# A nanobody against a Thiothrix response regulator

The starting design was a 125-residue nanobody (VHH) that sat across the helices and an adjoining loop of a response regulator from Thiothrix.

Target sequence: MAKILVVDDDKLTRMMLNDALSEAGHQVIEADDGKKVATLLKQHFPHILITDIIMPDQEGIETILQMKREHPALPIIAISGHYNYLKMAETFGASAIMLKPIDEAQLLKNIDELLASL

Starting nanobody: QVQLQESGGGLVQPGGSLRLSCAASGLTDNIIVVGWFRQAPGKEREFVAMIIWSDGGTDYADSVKGRFTISRDNGKNTVYLQMDSLKPEDTAVYYCAALWRTGDDEEEREYYESWGQGTQVTVSS

The two are predicted to dock like this:
């Protein structure tokens, strides 16, 4: 069981992730933009951050960079429909990458592996 | 588009210092981050340091913390890597890379990366 912060501006994606993660026994905290991430980390102390790369206001890539600097032990999963953007995120600090549409079994496996290495 | 040009590599004795430069040109206002990476012969490329364009925040690989400093000219588009207390294991080709974007709207936004050609650093007696 873990506390997971999910950041994606697309409501259907957030609902799907929340449903999958909650059914697996995780607590989910949601945000619809990257600007809220720093505050939510301080309020909730999540074990994992899942973030979309393309968002309207603050970019997921900028969020990844800032959180890696401020929270170097926090595992970050980047998600996107664009594989080359995922590779860029991985280059600059994402702990795992996942191409949309998200495979729930693979998501849960990635989470288990990241939690095991904490 | 963003183009990058490295300079400042060379041969230096252990314990010595070098300063690498990465000059950025083109759409430099669109840069998100500039980083230094290195690749030793027969090894995978590894992260060295980065500087975030918007706030000047920096991060370093554990292997170089306290010895290397990444910096940027005030308002200029040149990034530096000051390498002090150099060791033979720092020998590698050093690359600068930038992540940058175009487009303001989510549907128009595209991300790009640019890499320099690399500059050789050799630490040997």
């Amino acid at each position: 069981m873990a506390k997971i912060l999910v950041v994606d501006d697309d409501k259907l994606t957030r609902m799907m992730l929340n449903d999958a993660l909650s059914e697996a026994g995780h607590q989910v905290i949601e945000a619809d933009d990257g600007k809220k991430v720093a505050t939510l980390l301080k309020q909730h102390f999540p074990h994992i951050l899942i973030t979309d790369i393309i968002m309207p206001d603050q970019e997921g890539i900028e969020t990844i960079l800032q959180m890696k600097r401020e929270h170097p032990a926090l595992p970050i999963i980047a998600i996107s429909g664009h594989y080359n953007y995922l590779k860029m995120a991985e280059t600059f600090g994402a702990s795992a990458i996942m191409l949309k549409p998200i495979d729930e079994a693979q998501l849960l496996k990635n989470i288990d592996e990241l939690l095991a290495s904490l | 588009q963003v183009q990058l040009q490295e300079s400042g590599g060379g041969l230096v004795q252990p314990g010595g210092s070098l300063r690498l430069s990465c000059a950025a040109s083109g759409l430099t206002d669109n840069i998100i981050v500039v980083g230094w990476f290195r690749q030793a012969p027969g090894k995978e490329r590894e992260f060295v340091a980065m500087i975030i364009w918007s706030d000047g925040g920096t991060d370093y690989a554990d292997s170089v913390k306290g010895r290397f400093t990444i910096s940027r000219d005030n308002g200029k588009n040149t990034v530096y890597l000051q390498m002090d207390s150099l060791k033979p294991e720092d020998t590698a080709v050093y690359y600068c890379a930038a992540l940058w974007r175009t487009g303001d709207d989510e549907e128009e936004r595209e991300y790009y990366e640019s890499w320099g050609q690399g500059t050789q650093v050799t630490v040997s007696s």

Numbering runs sequentially along each chain, not by an antibody scheme. All structures and binding outcomes here were computed, not measured.

The binder's Val33, Phe37, Met50, Ile52 and Leu99 covered a largely hydrophobic target patch formed by Ile61, Leu65, Met88, Thr91 and Phe92. On one side, Asp55 in CDR2 formed a salt bridge with target Arg69. On the other, CDR3 lay along the target loop, with its Arg101 paired to target Glu59.

## CDR2 and the central hydrophobic patch

Step 1 put tyrosine in place of Ser54, glycine in place of Asp55 and lysine in place of Arg101, and the binder ended up with far worse predicted binding. The original residues had made a hydrogen bond to target Glu62 and salt bridges to target Arg69 and Glu59. Disturbing these polar links probably mattered, but the variant could not be placed reliably, and no single mutation could be blamed.

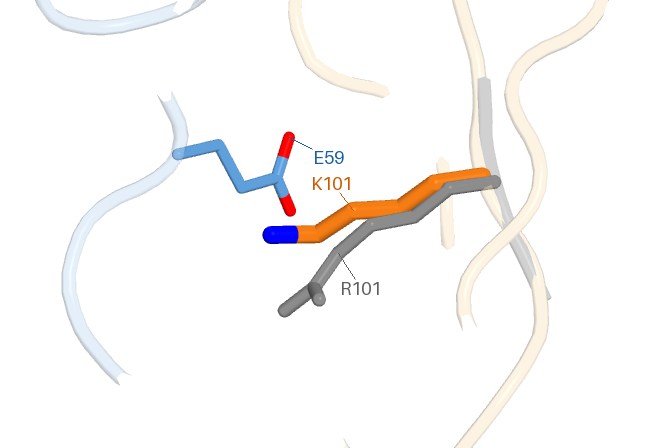
Lysine in place of Arg101 near target Glu59, with the variant laid onto the earlier pose, the old side chain gray, the new one orange and the target blue. In every panel, a dashed line is a polar contact in that particular model; some don't hold up in repeat predictions, and the text doesn't count them.

Step 2, phenylalanine in place of Ala97, gave a large predicted affinity loss against the parent, meaning the best design so far. Alanine had only grazed target Phe92, and the variant had no dependable binding mode. There may have been no room for a ring.

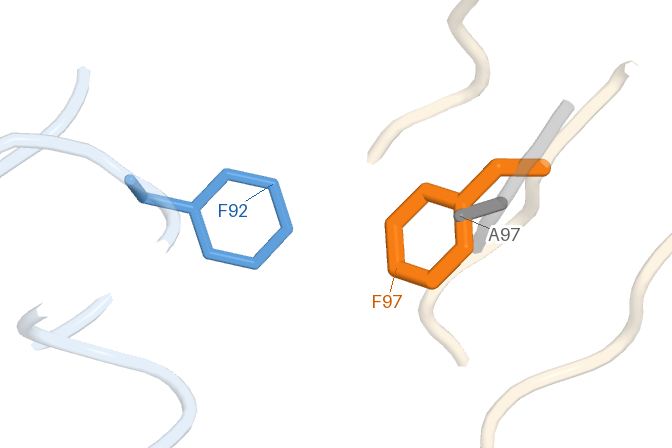
Phenylalanine in place of Ala97, beside target Phe92.

In step 3, alanine in place of Gly57 was predicted to leave a much weaker binder. Glycine had brushed target Arg69, and no convincing complex emerged without it. Such slight contact hardly explained the loss; perhaps CDR2 needed glycine's backbone freedom.

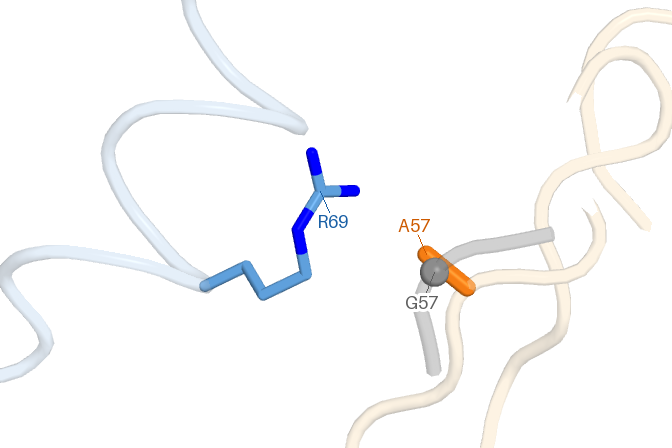
Alanine in place of Gly57, beside target Arg69.

Modeling of step 4 suggested that aspartate in place of Thr58 loosened binding. Threonine had scarcely reached target Arg69, and the variant's placement was uncertain, so the contacts offered no clear cause.

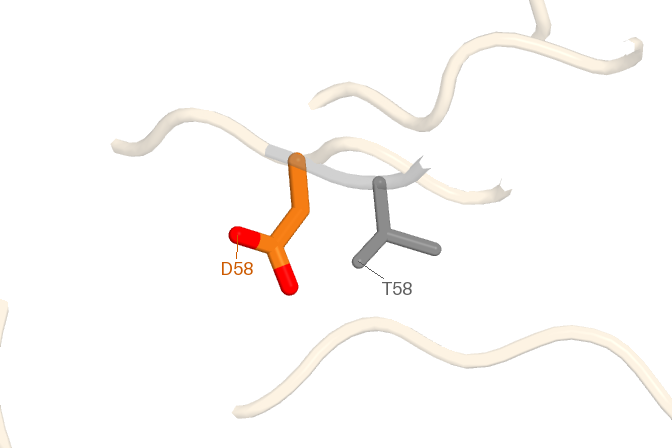
Aspartate in place of Thr58, with no target residue close enough to draw.

With isoleucine in place of Gly35, aspartate in place of Gly57 and lysine in place of Leu99, step 5 came out far worse in predicted binding. Both glycines had been marginal contacts, whereas Leu99 had nestled among target Ile61, Met88 and Phe92. Burying a charge there would probably be costly, though the combined mutations and lack of a reliable structure left the cause open.

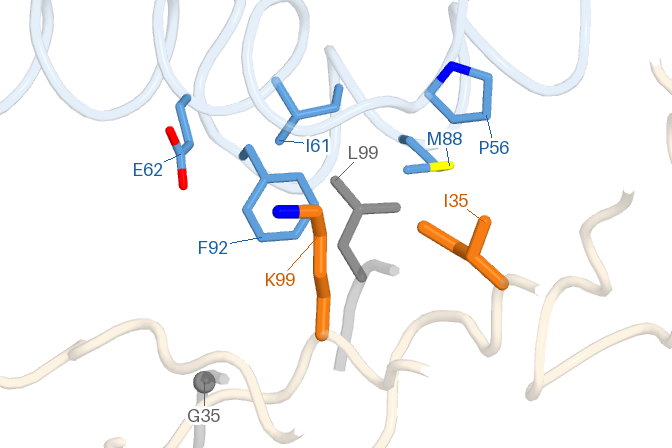
Lysine in place of Leu99 and isoleucine in place of Gly35, with target Pro56, Ile61, Glu62, Met88 and Phe92.

Step 6, tryptophan in place of Met50, brought a predicted affinity gain over the starting design. Methionine had rested on target Leu65, while the larger indole reached Phe92 as well. Binder Asp59 also gained a salt bridge to target Lys68, and either addition could have helped. This variant became the parent.

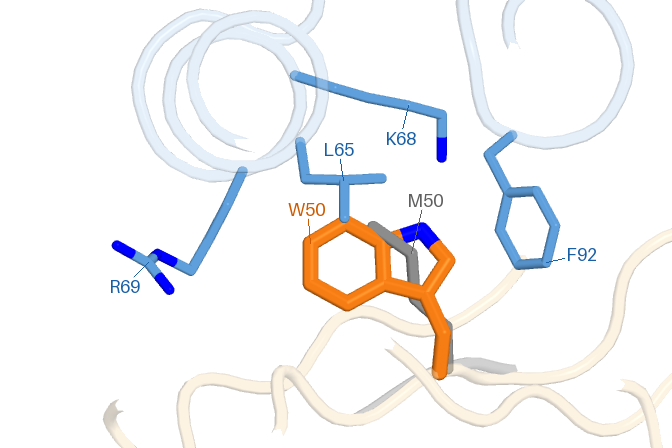
Tryptophan in place of Met50, with target Leu65, Lys68, Arg69 and Phe92.

## CDR3 and the edges of the site

In step 7, valine in place of Glu106 was predicted to leave an about equally good binder. Glutamate had lain against target Ile54 and Pro56, close to the like charge of target Asp9. Valine removed that repulsion, kept the packing and added target Met55, apparently to little effect. The parent stayed.

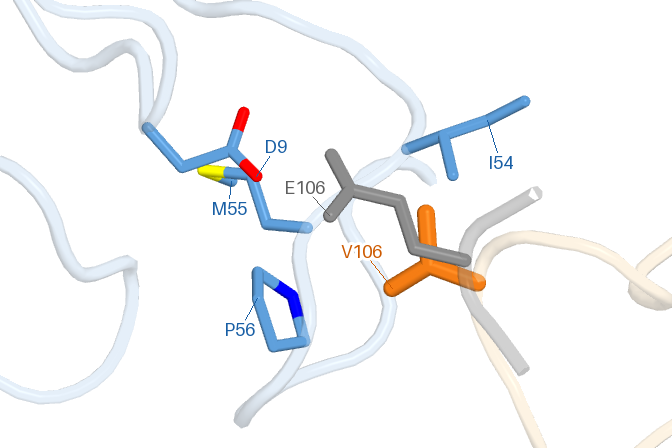
Valine in place of Glu106, with target Asp9, Ile54, Met55 and Pro56.

Step 8 combined histidine in place of Arg101, glutamine in place of Arg109 and valine in place of Tyr111, and the model indicated looser binding. Target Glu59 lost its salt bridge from Arg101 and its hydrogen bond from Tyr111, while the target's Met55 backbone lost its bond from Arg109. Valine still touched target Ile61, Tyr85 and Met88 but no longer reached the loop. Together, the mutations probably released too much of that loop.

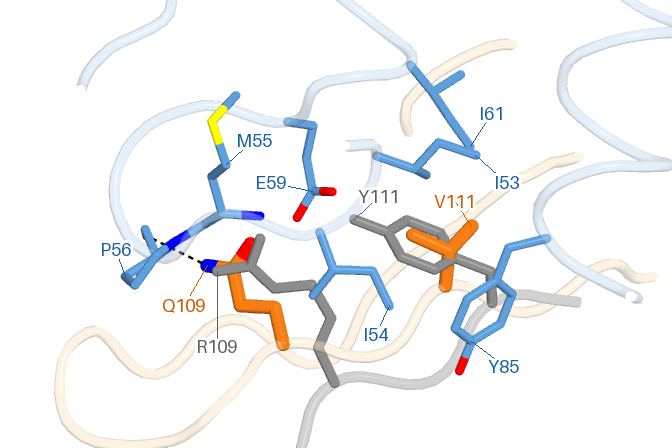
Valine in place of Tyr111 and glutamine in place of Arg109, with target residues including Met55, Glu59, Ile61 and Tyr85.

Step 9 put isoleucine in place of Asp59, valine in place of Glu106 and methionine in place of Tyr111, and the binder ended up with better predicted binding. Isoleucine traded a salt bridge for packing against target Lys68 and Arg69, whose long side chains offer nonpolar surface. Valine touched target Pro56 without repelling Asp9, and methionine retained contact with target Ile61, Tyr85 and Met88.

Elsewhere, binder Trp50 reached target Lys68 and binder Trp115 reached target Thr91, although hydrogen bonds to target Glu59 and Glu62 disappeared. Valine alone had been neutral, which hinted that the other mutations or the combination mattered. All three were carried forward.

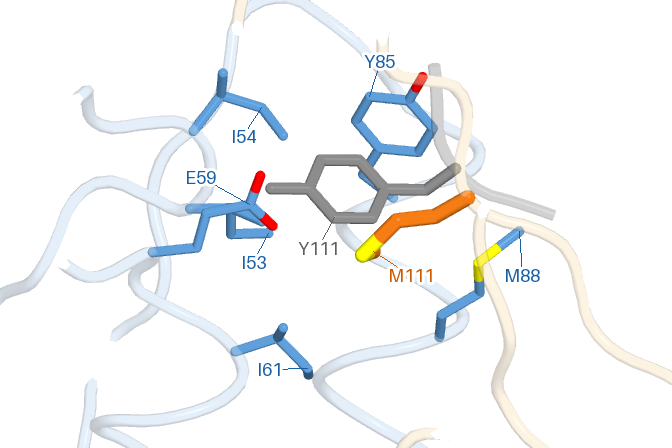
Methionine in place of Tyr111, with target Ile53, Ile54, Glu59, Ile61, Tyr85 and Met88.

## CDR1 and CDR2 over the helical face

Step 10, asparagine in place of Val34, produced a predicted affinity loss. Neither residue made steady contact with the target, so the effect was probably indirect, perhaps through the nanobody's own core. Some contacts appeared elsewhere, but binder Trp50 and Trp115 lost their hold on target Lys68 and Thr91.

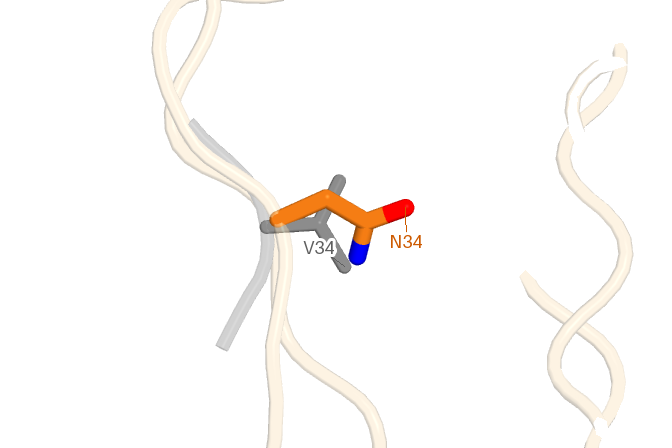
Asparagine in place of Val34, with the old binder laid onto the new pose and no target residue close enough to draw.

In step 11, tryptophan in place of Ile52 was expected to make a weaker binder. The ring kept isoleucine's contact with target Leu65 and added Arg69, but binder Trp50 came off target Lys68, and binder Glu113 came off target Met88. The extra bulk may have unsettled the wider fit.

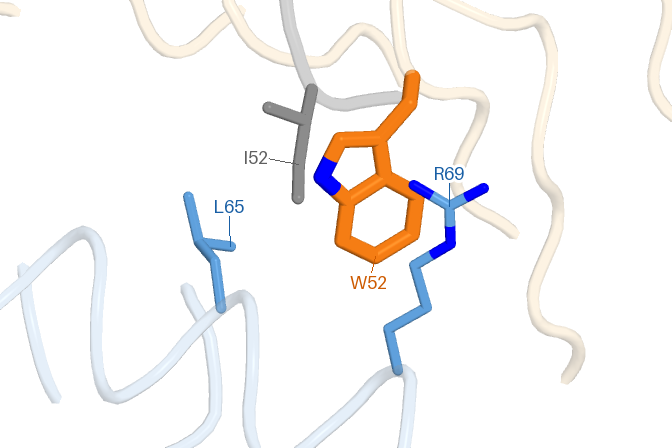
Tryptophan in place of Ile52, with target Leu65 and Arg69.

Step 12 used leucine in place of Asp55, valine in place of Ile59 and phenylalanine in place of Leu99, and the modeled complex pointed to far looser binding. The nanobody sat differently. Its residue 55 left the salt bridge with target Arg69 for target Gln58 and Glu59, and its residue 59 moved from target Lys68 and Arg69 to Leu65 and Phe92. Of leucine's former partners, phenylalanine kept only target Met88. A lost charge pair and a crowded center were both plausible causes.

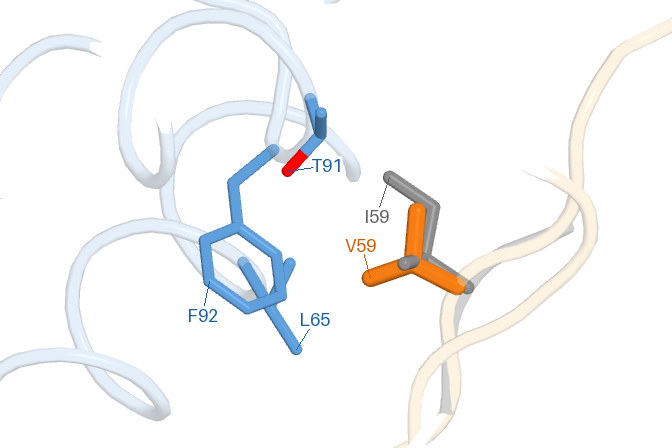
Valine in place of Ile59, with target Leu65, Thr91 and Phe92 and the old binder laid onto the new pose.

Step 13, methionine in place of Trp50, gave a predicted affinity gain and became the parent. Methionine gave up target Lys68 but held Leu65 and Phe92. Binder Ile32 now met target Ile61, and binder Arg109 added a hydrogen bond to the backbone of target Pro56. This reversed step 6, so the preference evidently depended on context. Tryptophan's earlier advantage may have involved the salt bridge from binder Asp59, a residue since replaced.

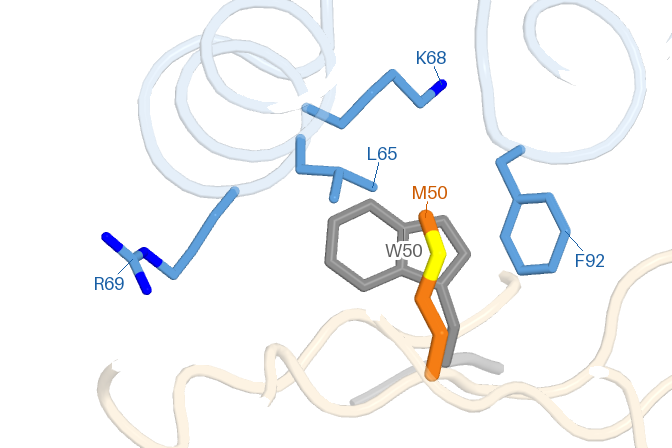
Methionine in place of Trp50, with target Leu65, Lys68, Arg69 and Phe92.

## Around target Phe92 and Leu65

With threonine in place of Leu99, step 14 ended up far worse in predicted binding. Leucine had spanned target Ile61, Met88 and Phe92, and the variant found no trustworthy placement. Threonine was probably too short and polar for that hydrophobic surface.

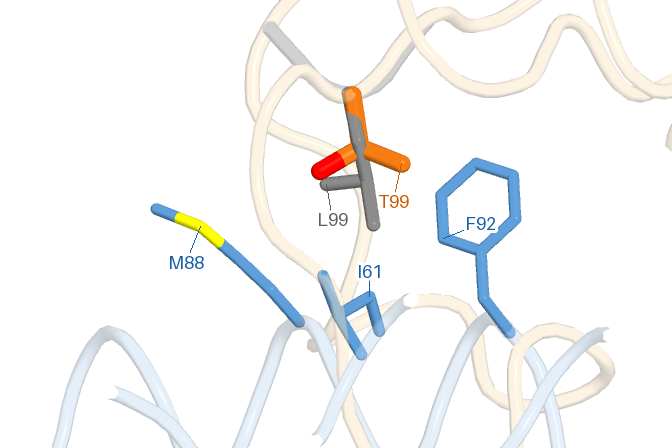
Threonine in place of Leu99, laid onto the earlier pose, with target Ile61, Met88 and Phe92.

In step 15, phenylalanine in place of Gly57, tryptophan in place of Ala97 and tyrosine in place of Arg109 were predicted to leave a much weaker binder. Arginine had bonded to the backbone of target Met55 and Pro56 and paired with target Glu59, a combination tyrosine could hardly reproduce. The other two positions had already responded poorly to enlargement. Without a credible complex, these causes could not be separated.

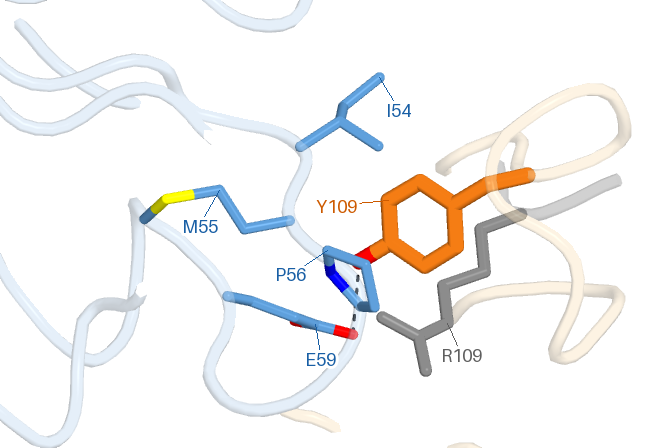
Tyrosine in place of Arg109, with target Ile54, Met55, Pro56 and Glu59.

Step 16 put threonine in place of Val33, threonine in place of Ala97 and leucine in place of Met111, and modeling suggested much looser binding. Binder Thr33 kept target Leu65 and Phe92, and Thr97 pressed more fully on Phe92, bringing hydroxyl groups toward a nonpolar surface. Leucine gained target Ile54 but lost Ile53, Ile61, Met88 and the backbone hydrogen bond to Tyr85. Either the added polarity or the lost packing could have been responsible.

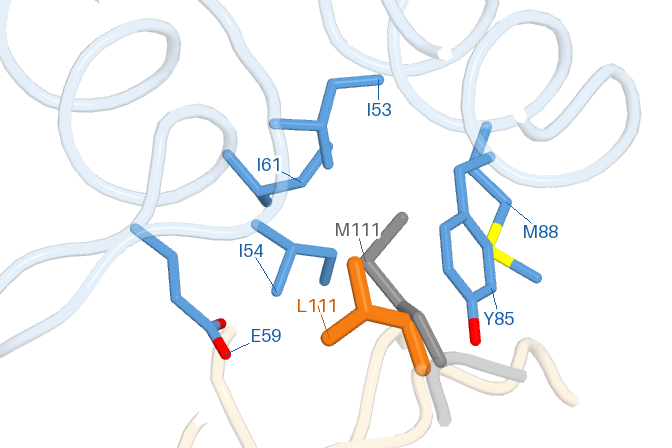
Leucine in place of Met111, with target Ile53, Ile54, Glu59, Ile61, Tyr85 and Met88.

Step 17, valine in place of Ile52, left predicted affinity about level. Both side chains rested on target Leu65, so isoleucine's extra carbon seemed dispensable. The parent was retained.

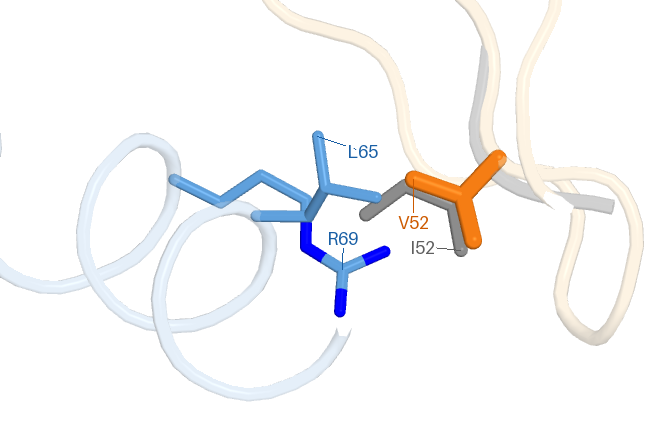
Valine in place of Ile52, with target Leu65 and Arg69.

## The whole interface

The best design came from step 13. It carried isoleucine in place of Asp59, valine in place of Glu106 and methionine in place of Tyr111, with Met50 restored. Its interface was modeled with confidence, and its predicted binding was far better than the starting design's.

Final nanobody: QVQLQESGGGLVQPGGSLRLSCAASGLTDNIIVVGWFRQAPGKEREFVAMIIWSDGGTIYADSVKGRFTISRDNGKNTVYLQMDSLKPEDTAVYYCAALWRTGDDVEEREMYESWGQGTQVTVSS

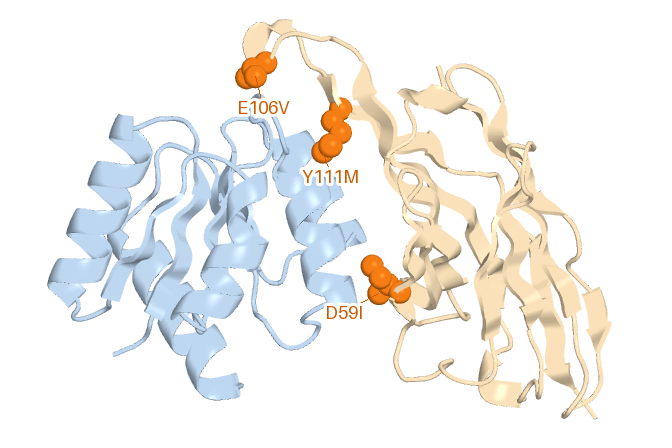
The final complex, with the target pale blue, the binder pale orange and side chains that differ from the start as orange spheres.

The predictions favored a closely fitted hydrophobic center, with binder Val33, Phe37, Met50 and especially Leu99 covering target Ile61, Leu65, Met88 and Phe92. Either isoleucine or valine served at binder position 52. Nonpolar Ile59, Val106 and flexible Met111 were favored as a set. Around them, the preferred designs kept binder Asp55 opposite target Arg69, and binder Arg101 and Arg109 against target Glu59 and the neighboring loop backbone.

The predictions argued against polar replacements at binder positions 34 and 99, aspartate at 58, tryptophan at 52, enlarging Gly57 or Ala97, and removing several polar links at once. On this target, they favored side chains that fitted alongside their neighbors over simple added bulk.